The target was a type II toxin-antitoxin system RelE/ParE family toxin from a Deltaproteobacteria bacterium.

Target sequence: MKITLTEAFQRDAKTLAAPEQAALLEVLLKIPASLKDLHRHQGLGLRKIHASGVFEARVGLGLRIVFGYRENEIFLHRVGTHEDVRRYLKSL

Starting nanobody, numbered sequentially along the chain: QVQLQESGGGLVQPGGSLRLSCAASGTSIKYSALGWYRQAPGKERELVASIKLGNKLKYAESVEGRFTISRDNVKNTLYLQMNSLKPEDTAMYYCRDILFGSWGQGTQVTVSS

Folding the sequences together gives this model.
Amino acid sequence: MKITLTEAFQRDAKTLAAPEQAALLEVLLKIPASLKDLHRHQGLGLRKIHASGVFEARVGLGLRIVFGYRENEIFLHRVGTHEDVRRYLKSL
Amino acid sequence: QVQLQESGGGLVQPGGSLRLSCAASGTSIKYSALGWYRQAPGKERELVASIKLGNKLKYAESVEGRFTISRDNVKNTLYLQMNSLKPEDTAMYYCRDILFGSWGQGTQVTVSS
């Protein structure tokens, strides 16, 4: 499983407080397994939001992560508040 | 696995036209966000035209009105129709699947007298 971090995602992650960065790391470690068994995505709120292979998941209580998933590749787009993610998705 | 292959570049005189093609394999482009980028010698790669997820088109100001991006979902191919070409359009042109960061190898467009 290859995971690519975009520059935008890295900038988003750097703005997070230390507890949020820890939560992000935990979610990133869980996403590959959860993608292979979507019935076990409870707690992450993992869902496919576009036929193109765009997904979102929860990060802690107040954050969302947006990424692309196709075959053996994960492409991290953004992490932010629900409003940040909603705004980003409209821009796609 | 996913492959993007550009074609249609070449040498053309100012005012001429070219149509670039980007054949995709290993995935369907029907739902993807797609773009054409270009890189002139000594410059950074820049967006020329894109098709967003909502099928809205975006063009760089320098090519608007002259270039047209389109997609053929049956042939799984992205196109760039370039009209009224200028010497400043000379560059290597790349297609890209924006959502996954995939790039083609590029096709050279040279506009010269």

All structures and binding changes were computational predictions, and none was checked by measurement.

The first variant combined Gly54Asn in CDR2 with Asp97Arg and Ser102Trp in CDR3. It was predicted to bind far more weakly than the starting design, which remained the reference. Gly54 had made no lasting contact, but Asp97 had formed a salt bridge with target Arg70, and Ser102 had hydrogen-bonded to the same residue. The variant could not be placed reliably on the target. Facing that arginine with another positive charge, while removing the serine hydroxyl, was a plausible cause.

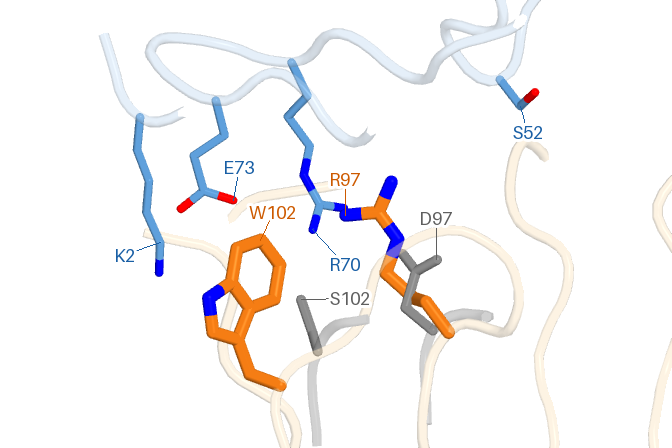
Asp97Arg and Ser102Trp overlaid on the reference pose near target Arg70 and Glu73, with old side chains in gray, new ones in orange and target residues in blue. Only one of the repeated predictions is pictured each time, with dashes for its possible hydrogen bonds; the discussion ignores those that don't recur across predictions.

Leu53Thr and Gly54Thr in CDR2, together with Phe100Tyr in CDR3, were predicted to be severely damaging. In the reference, Leu53 lay against target His50 and Leu92 and shared a backbone hydrogen bond with the latter, while Phe100 rested on the target strand at Gly68, Tyr69 and Arg70. No dependable binding mode emerged. Threonine offers less nonpolar surface than leucine, and tyrosine adds a hydroxyl that needs room and a partner, so either could have contributed.

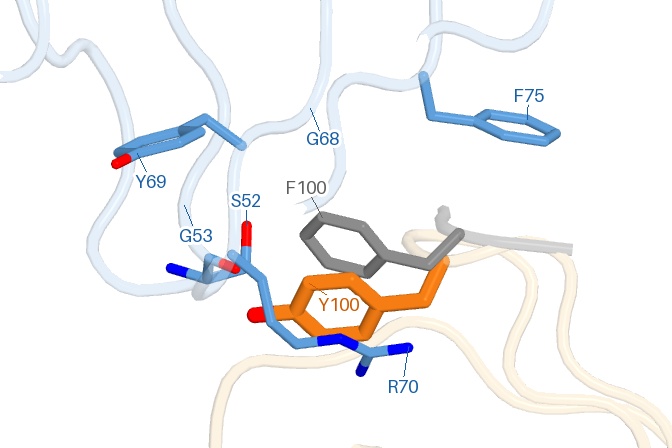
Phe100Tyr superimposed on the reference pose beside target Gly68, Tyr69, Arg70 and Phe75.

With Leu53Ile, Asp97Leu and Phe100Glu, the nanobody was predicted to bind much more weakly, and its position on the target became uncertain. The change at 53 was conservative. The others removed the charged partner of target Arg70 and put a carboxylate where an aromatic ring had covered the strand, making them the likelier causes.

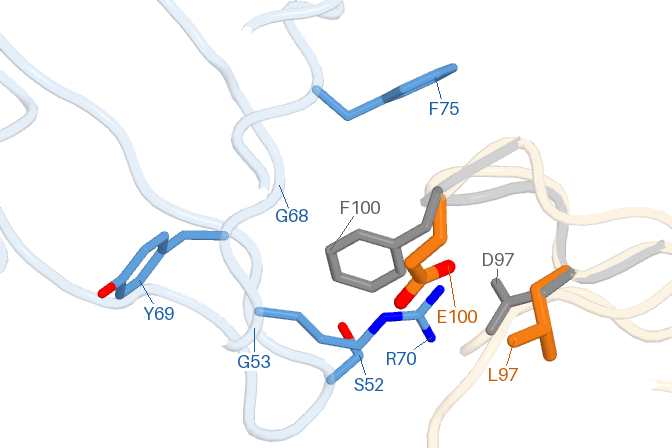
Phe100Glu and Asp97Leu overlaid on the reference pose, with target Gly68, Tyr69 and Arg70.

Thr27Val, alone in CDR1, was predicted to be tolerated, with essentially no change in binding. Threonine had only grazed target Arg70, whereas the similarly shaped but nonpolar valine settled against it. The closer contact brought no evident benefit, and the reference kept Thr27.

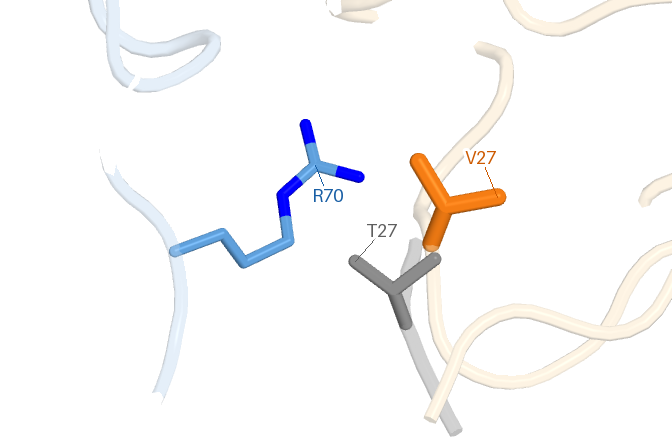
Thr27Val next to target Arg70.

The adjacent CDR3 substitutions Phe100Val and Gly101Val were predicted to be damaging and were not kept. Phe100 had covered target Gly68 through Arg70, and Gly101 had lightly touched target Phe75. The modelled complex was too uncertain to assign new contacts. Valine cannot span the surface of a phenyl ring, and consecutive β-branched residues may also have constrained the loop.

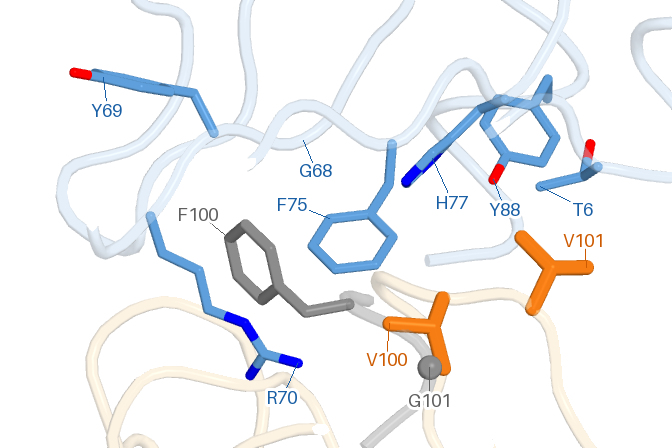
Phe100Val and Gly101Val near target Gly68, Tyr69, Arg70 and Phe75.

A variant carrying Thr27Lys, Asp97Tyr and Ser102Asn was predicted to bind far more weakly. All three binder positions had bordered target Arg70, and no convincing pose was found once they changed. Losing the salt bridge while bringing a lysine near the arginine probably made this patch electrostatically less favorable.

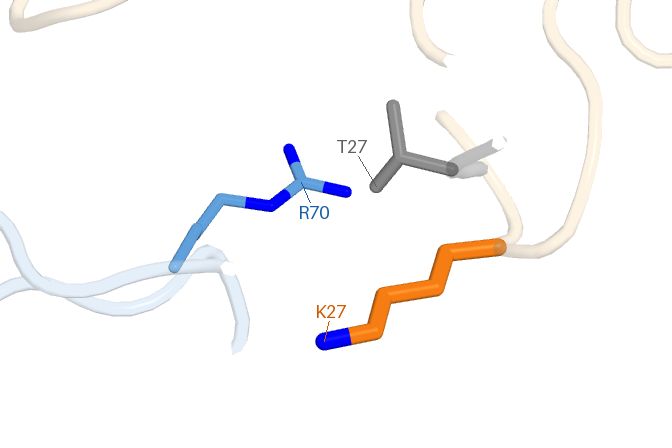
Thr27Lys beside target Arg70.

Tyr31Asp in CDR1 and Gly101Gln in CDR3 were together predicted to be advantageous. Aspartate stayed against the target loop at Ala51 and Ser52, as tyrosine had, so a large ring seemed unnecessary there. Glutamine turned the glancing contact of Gly101 with target Phe75 into real packing, as its methylene groups and flat amide allow against an aromatic ring. That could explain the gain, although the substitutions were not tested separately. Both entered the new reference.

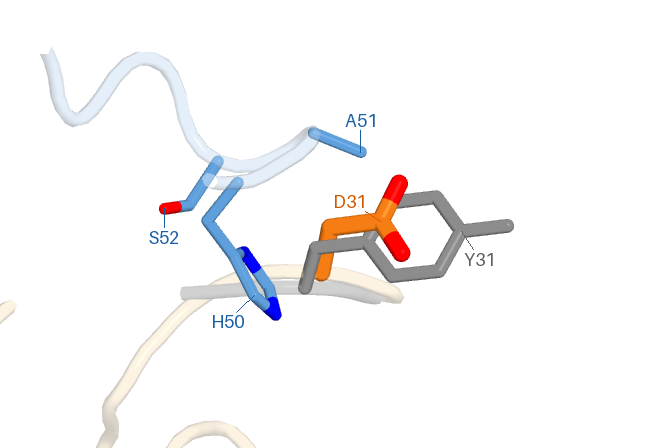
Tyr31Asp beside target His50, Ala51 and Ser52.

The pair Gly54Trp and Asp97Trp was predicted to bind more weakly than this reference. Binder Gly54 had just brushed target Leu92, and the tryptophan replacing it lay on target His50. Trp97, however, scarcely reached target Arg70, where aspartate had formed the salt bridge. The added aromatic contact apparently did not make up for the lost charge pairing, and neither substitution was retained.

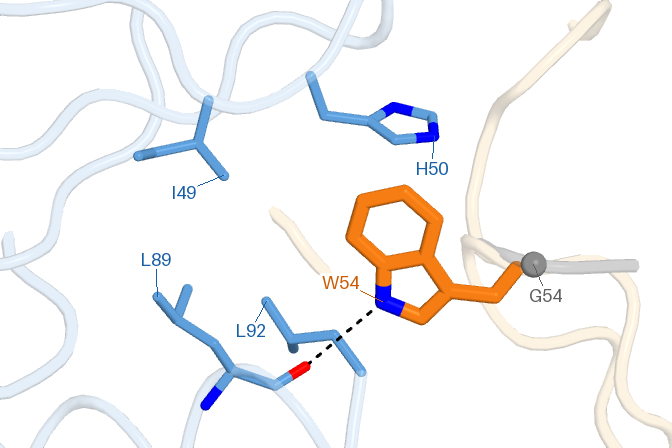
Gly54Trp near target Ile49, His50, Leu89 and Leu92.

Combining Asp31Thr, Leu53Ile and Leu99Tyr was predicted to be highly damaging. Leu99, in CDR3, had nestled among target Val54, His77 and Leu92, with its backbone hydrogen-bonded to His77. The variant had no trustworthy pose. A longer, hydroxyl-bearing ring may have fitted that site poorly, although the changes beside target Ala51 and His50, at binder positions 31 and 53, could also have mattered.

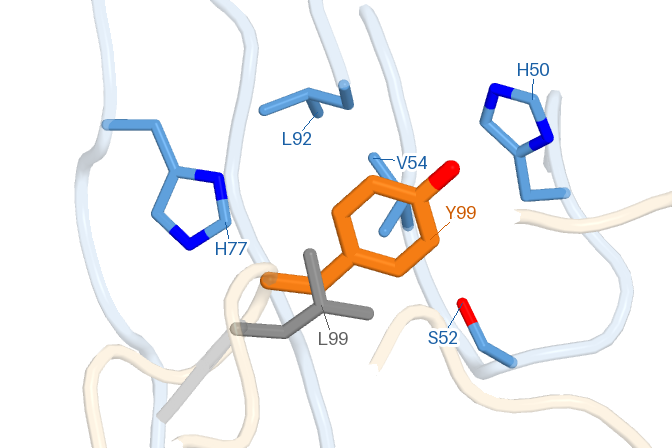
Leu99Tyr among target Val54, His77 and Leu92.

Weaker binding was predicted for Asp31Leu with Leu99Val, so the reference stood. Leu31 held on to target Ala51 but lost Ser52. Val99 preserved the backbone hydrogen bond to target His77 and the contact with target Val54, but no longer packed against His77 or Leu92. The shorter side chain seemed to underfill the site even with the main chain still anchored.

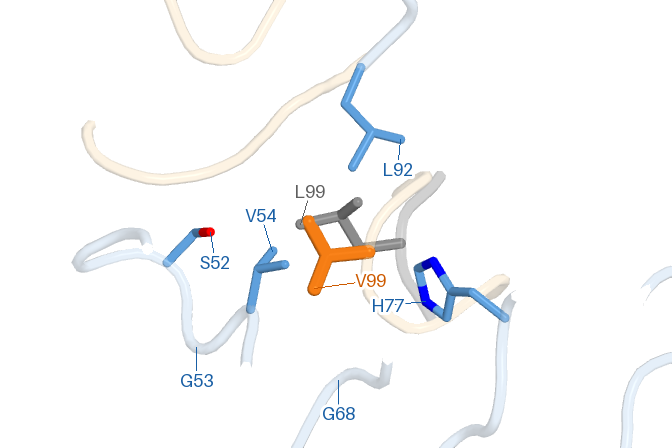
Leu99Val with target Val54, His77 and Leu92.

The single CDR1 substitution Ala33Ile was predicted to bind more tightly and became the reference. Alanine had made no persistent contact, whereas isoleucine reached target Ser52 and Leu92. Binder Leu99 also changed partners, giving up target Leu92 and gaining target Ser52, Gly53 and Gly68. The larger aliphatic group probably filled a gap and helped seat CDR3 against the target strands.

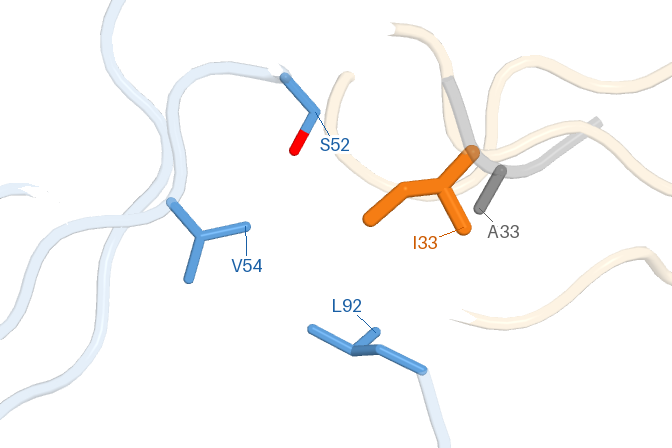
Ala33Ile near target Ser52, Val54 and Leu92.

Leu53Ile, Gly54Glu and Lys56Arg, all in CDR2, were predicted to be advantageous as a set and were carried forward. Ile53 maintained the leucine's packing on target His50 and Leu92 and its backbone hydrogen bond, so isoleucine could evidently fit here. Glu54 only skimmed target His50. Lys56 had made no stable contact, but Arg56 hydrogen-bonded to the backbone of target Lys90 and Leu92, and binder Lys52 gained a bond to the backbone of target Ser91. A guanidinium group can donate to several carbonyls at once, which suits the exposed end of a helix. This network was a likely source of the gain, though no substitution was isolated.

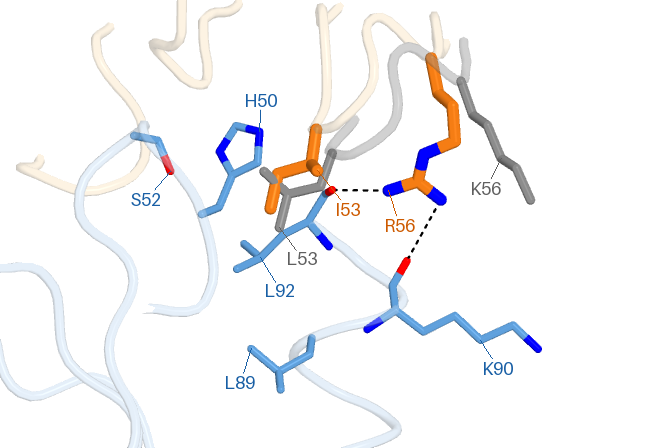
Leu53Ile and Lys56Arg beside target His50, Lys90 and Leu92.

Against the updated reference, Glu54Asp, Leu99Phe and Gln101Gly were predicted to be strongly damaging. Asp54 lost the faint contact with target His50, and Gly101 left target Phe75 untouched. Phe99 kept target Val54, Gly68 and His77, including the hydrogen bond, but exchanged target Ser52 and Gly53 for Phe67 and Leu92. Elsewhere, the backbone of binder Gln1 gained a hydrogen bond to target Glu71, while Ile33 lost target Ser52 and Arg56 lost its bond to target Leu92. The bulkier ring may have displaced neighboring loops, compounding the loss of the glutamine contact.

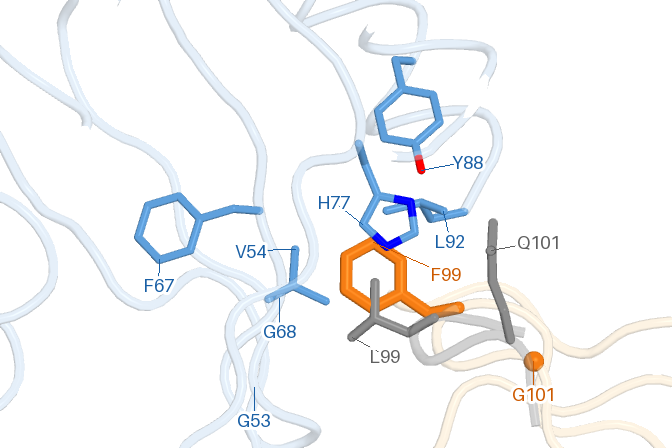
Leu99Phe and Gln101Gly with target Val54, Phe67, Gly68, His77 and Leu92.

The variant with Ile33His, Lys52Glu and Gln101Ser was predicted to bind much more weakly, and it yielded no reliable complex. Binder Ile33 and Lys52 had both leaned on target Leu92, and Gln101 on target Phe75. Glutamate cannot replace lysine as a hydrogen-bond donor to the backbone of target Ser91, and the other substitutions probably compromised packing as well.

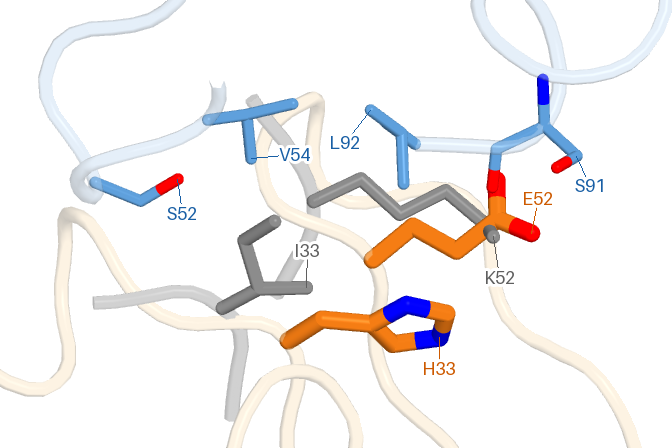
Lys52Glu and Ile33His near target Ser52, Ser91 and Leu92.

A large loss of binding was predicted for Arg56Glu with Phe100Arg. Arg56 had bonded to the backbone of target Lys90 and Leu92, and Phe100 in this reference touched target Phe75 as well as Gly68 through Arg70. The variant's placement was unresolved. A carboxylate facing backbone carbonyls and a positive charge beside target Arg70 could each have been repulsive.

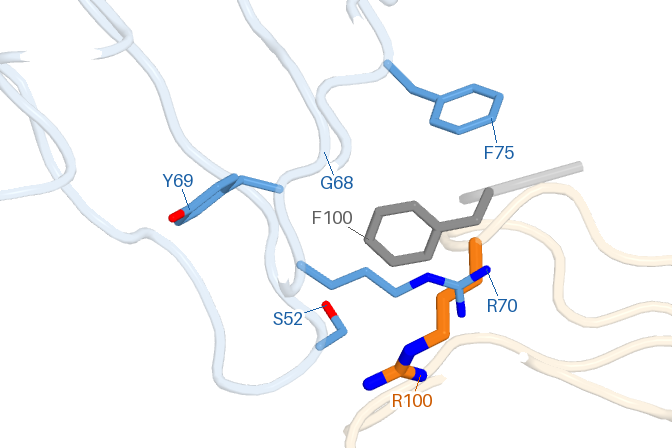
Phe100Arg superimposed on the reference pose near target Gly68, Tyr69, Arg70 and Phe75.

Asp31Asn, Leu99Phe and Phe100Ala were predicted to be very damaging in combination, and no credible pose remained. Asp31 had by then touched only target Ala51, and asparagine preserved its size. The CDR3 changes seemed more consequential, since they enlarged the residue fitted against target Val54 and His77 while stripping the neighboring ring from the Gly68 to Arg70 strand.

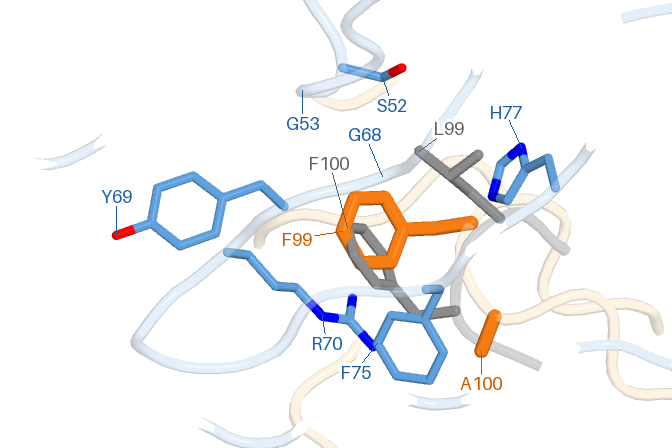
Leu99Phe and Phe100Ala with target Gly68, Tyr69, Arg70, Phe75 and His77.

With Leu99Ser and Gln101Trp, the design was predicted to bind far more weakly, and its contacts could not be established. Small, polar serine was unlikely to replace leucine's packing across target Ser52, Gly53, Val54, Gly68 and His77. Tryptophan may also have been too large for the space glutamine occupied beside target Phe75.

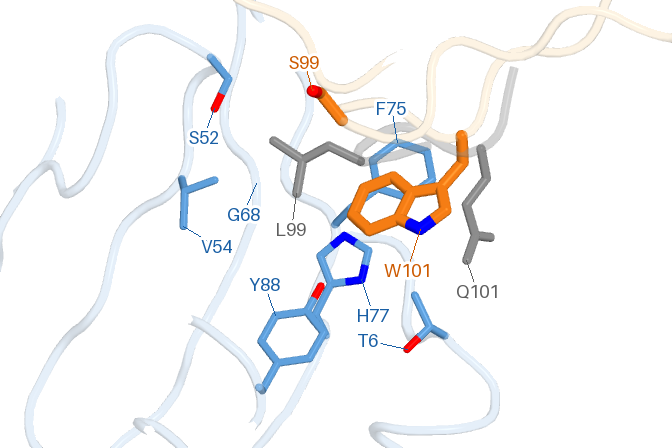
Leu99Ser and Gln101Trp overlaid on the reference pose near target Val54, Phe75 and His77.

Ile33His on its own was predicted to be severely damaging. Histidine still touched target Leu92 but lost target Ser52, which binder Ile53 picked up. Binder Leu99 moved from target Ser52 and Gly53 back to Leu92, and Arg56 lost its hydrogen bond to the backbone of target Leu92. The flat, polar ring appeared to unsettle the packing that isoleucine had supported. This substitution could thus have accounted for much of the loss when it accompanied Lys52Glu and Gln101Ser.

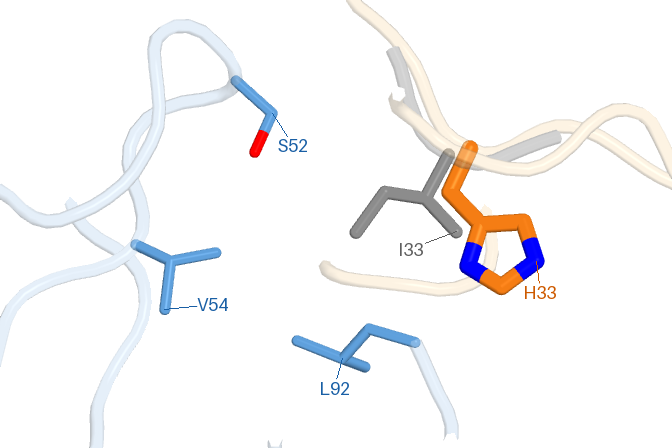
Ile33His near target Ser52, Val54 and Leu92.

The best design overall carried Tyr31Asp, Ala33Ile, Leu53Ile, Gly54Glu, Lys56Arg and Gly101Gln. It was predicted to bind much more tightly than the starting nanobody, with a confidently modelled interface.

Final sequence: QVQLQESGGGLVQPGGSLRLSCAASGTSIKDSILGWYRQAPGKERELVASIKIENRLKYAESVEGRFTISRDNVKNTLYLQMNSLKPEDTAMYYCRDILFQSWGQGTQVTVSS

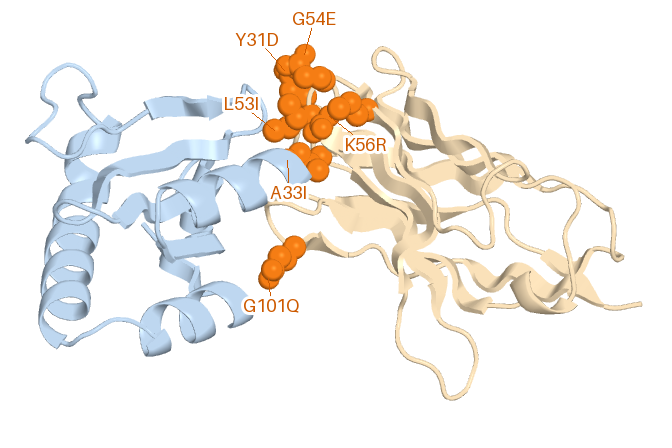
The whole final complex, with the target in pale blue, the binder in pale orange and the side chains that differ from the start as orange spheres.

For this target, the predictions favored a branched aliphatic side chain at binder position 33, against target Ser52 and Leu92. This was the best-isolated preference, with isoleucine ahead of both alanine and histidine. The remaining preferences rested on combined substitutions and modelled contacts. In CDR3, they pointed to leucine at 99 against target Val54 and His77, phenylalanine at 100 over target Gly68 through Arg70, and glutamine at 101 on target Phe75. Target Arg70 was best met by an acidic residue at 97 and a serine hydroxyl at 102, with framework Val2 alongside. In CDR2, the predictions favored isoleucine or leucine at 53 against target His50 and Leu92, with Lys52 and Arg56 donating hydrogen bonds to the target backbone from Lys90 to Leu92. Position 31 accommodated a small aspartate, and valine at 27 offered no predicted gain.

The changes to avoid, as far as the predictions went, were removing the charge at 97, placing positive residues near target Arg70, making 52 or 56 acidic, replacing Phe100, shrinking or enlarging Leu99, and putting a polar ring at 33.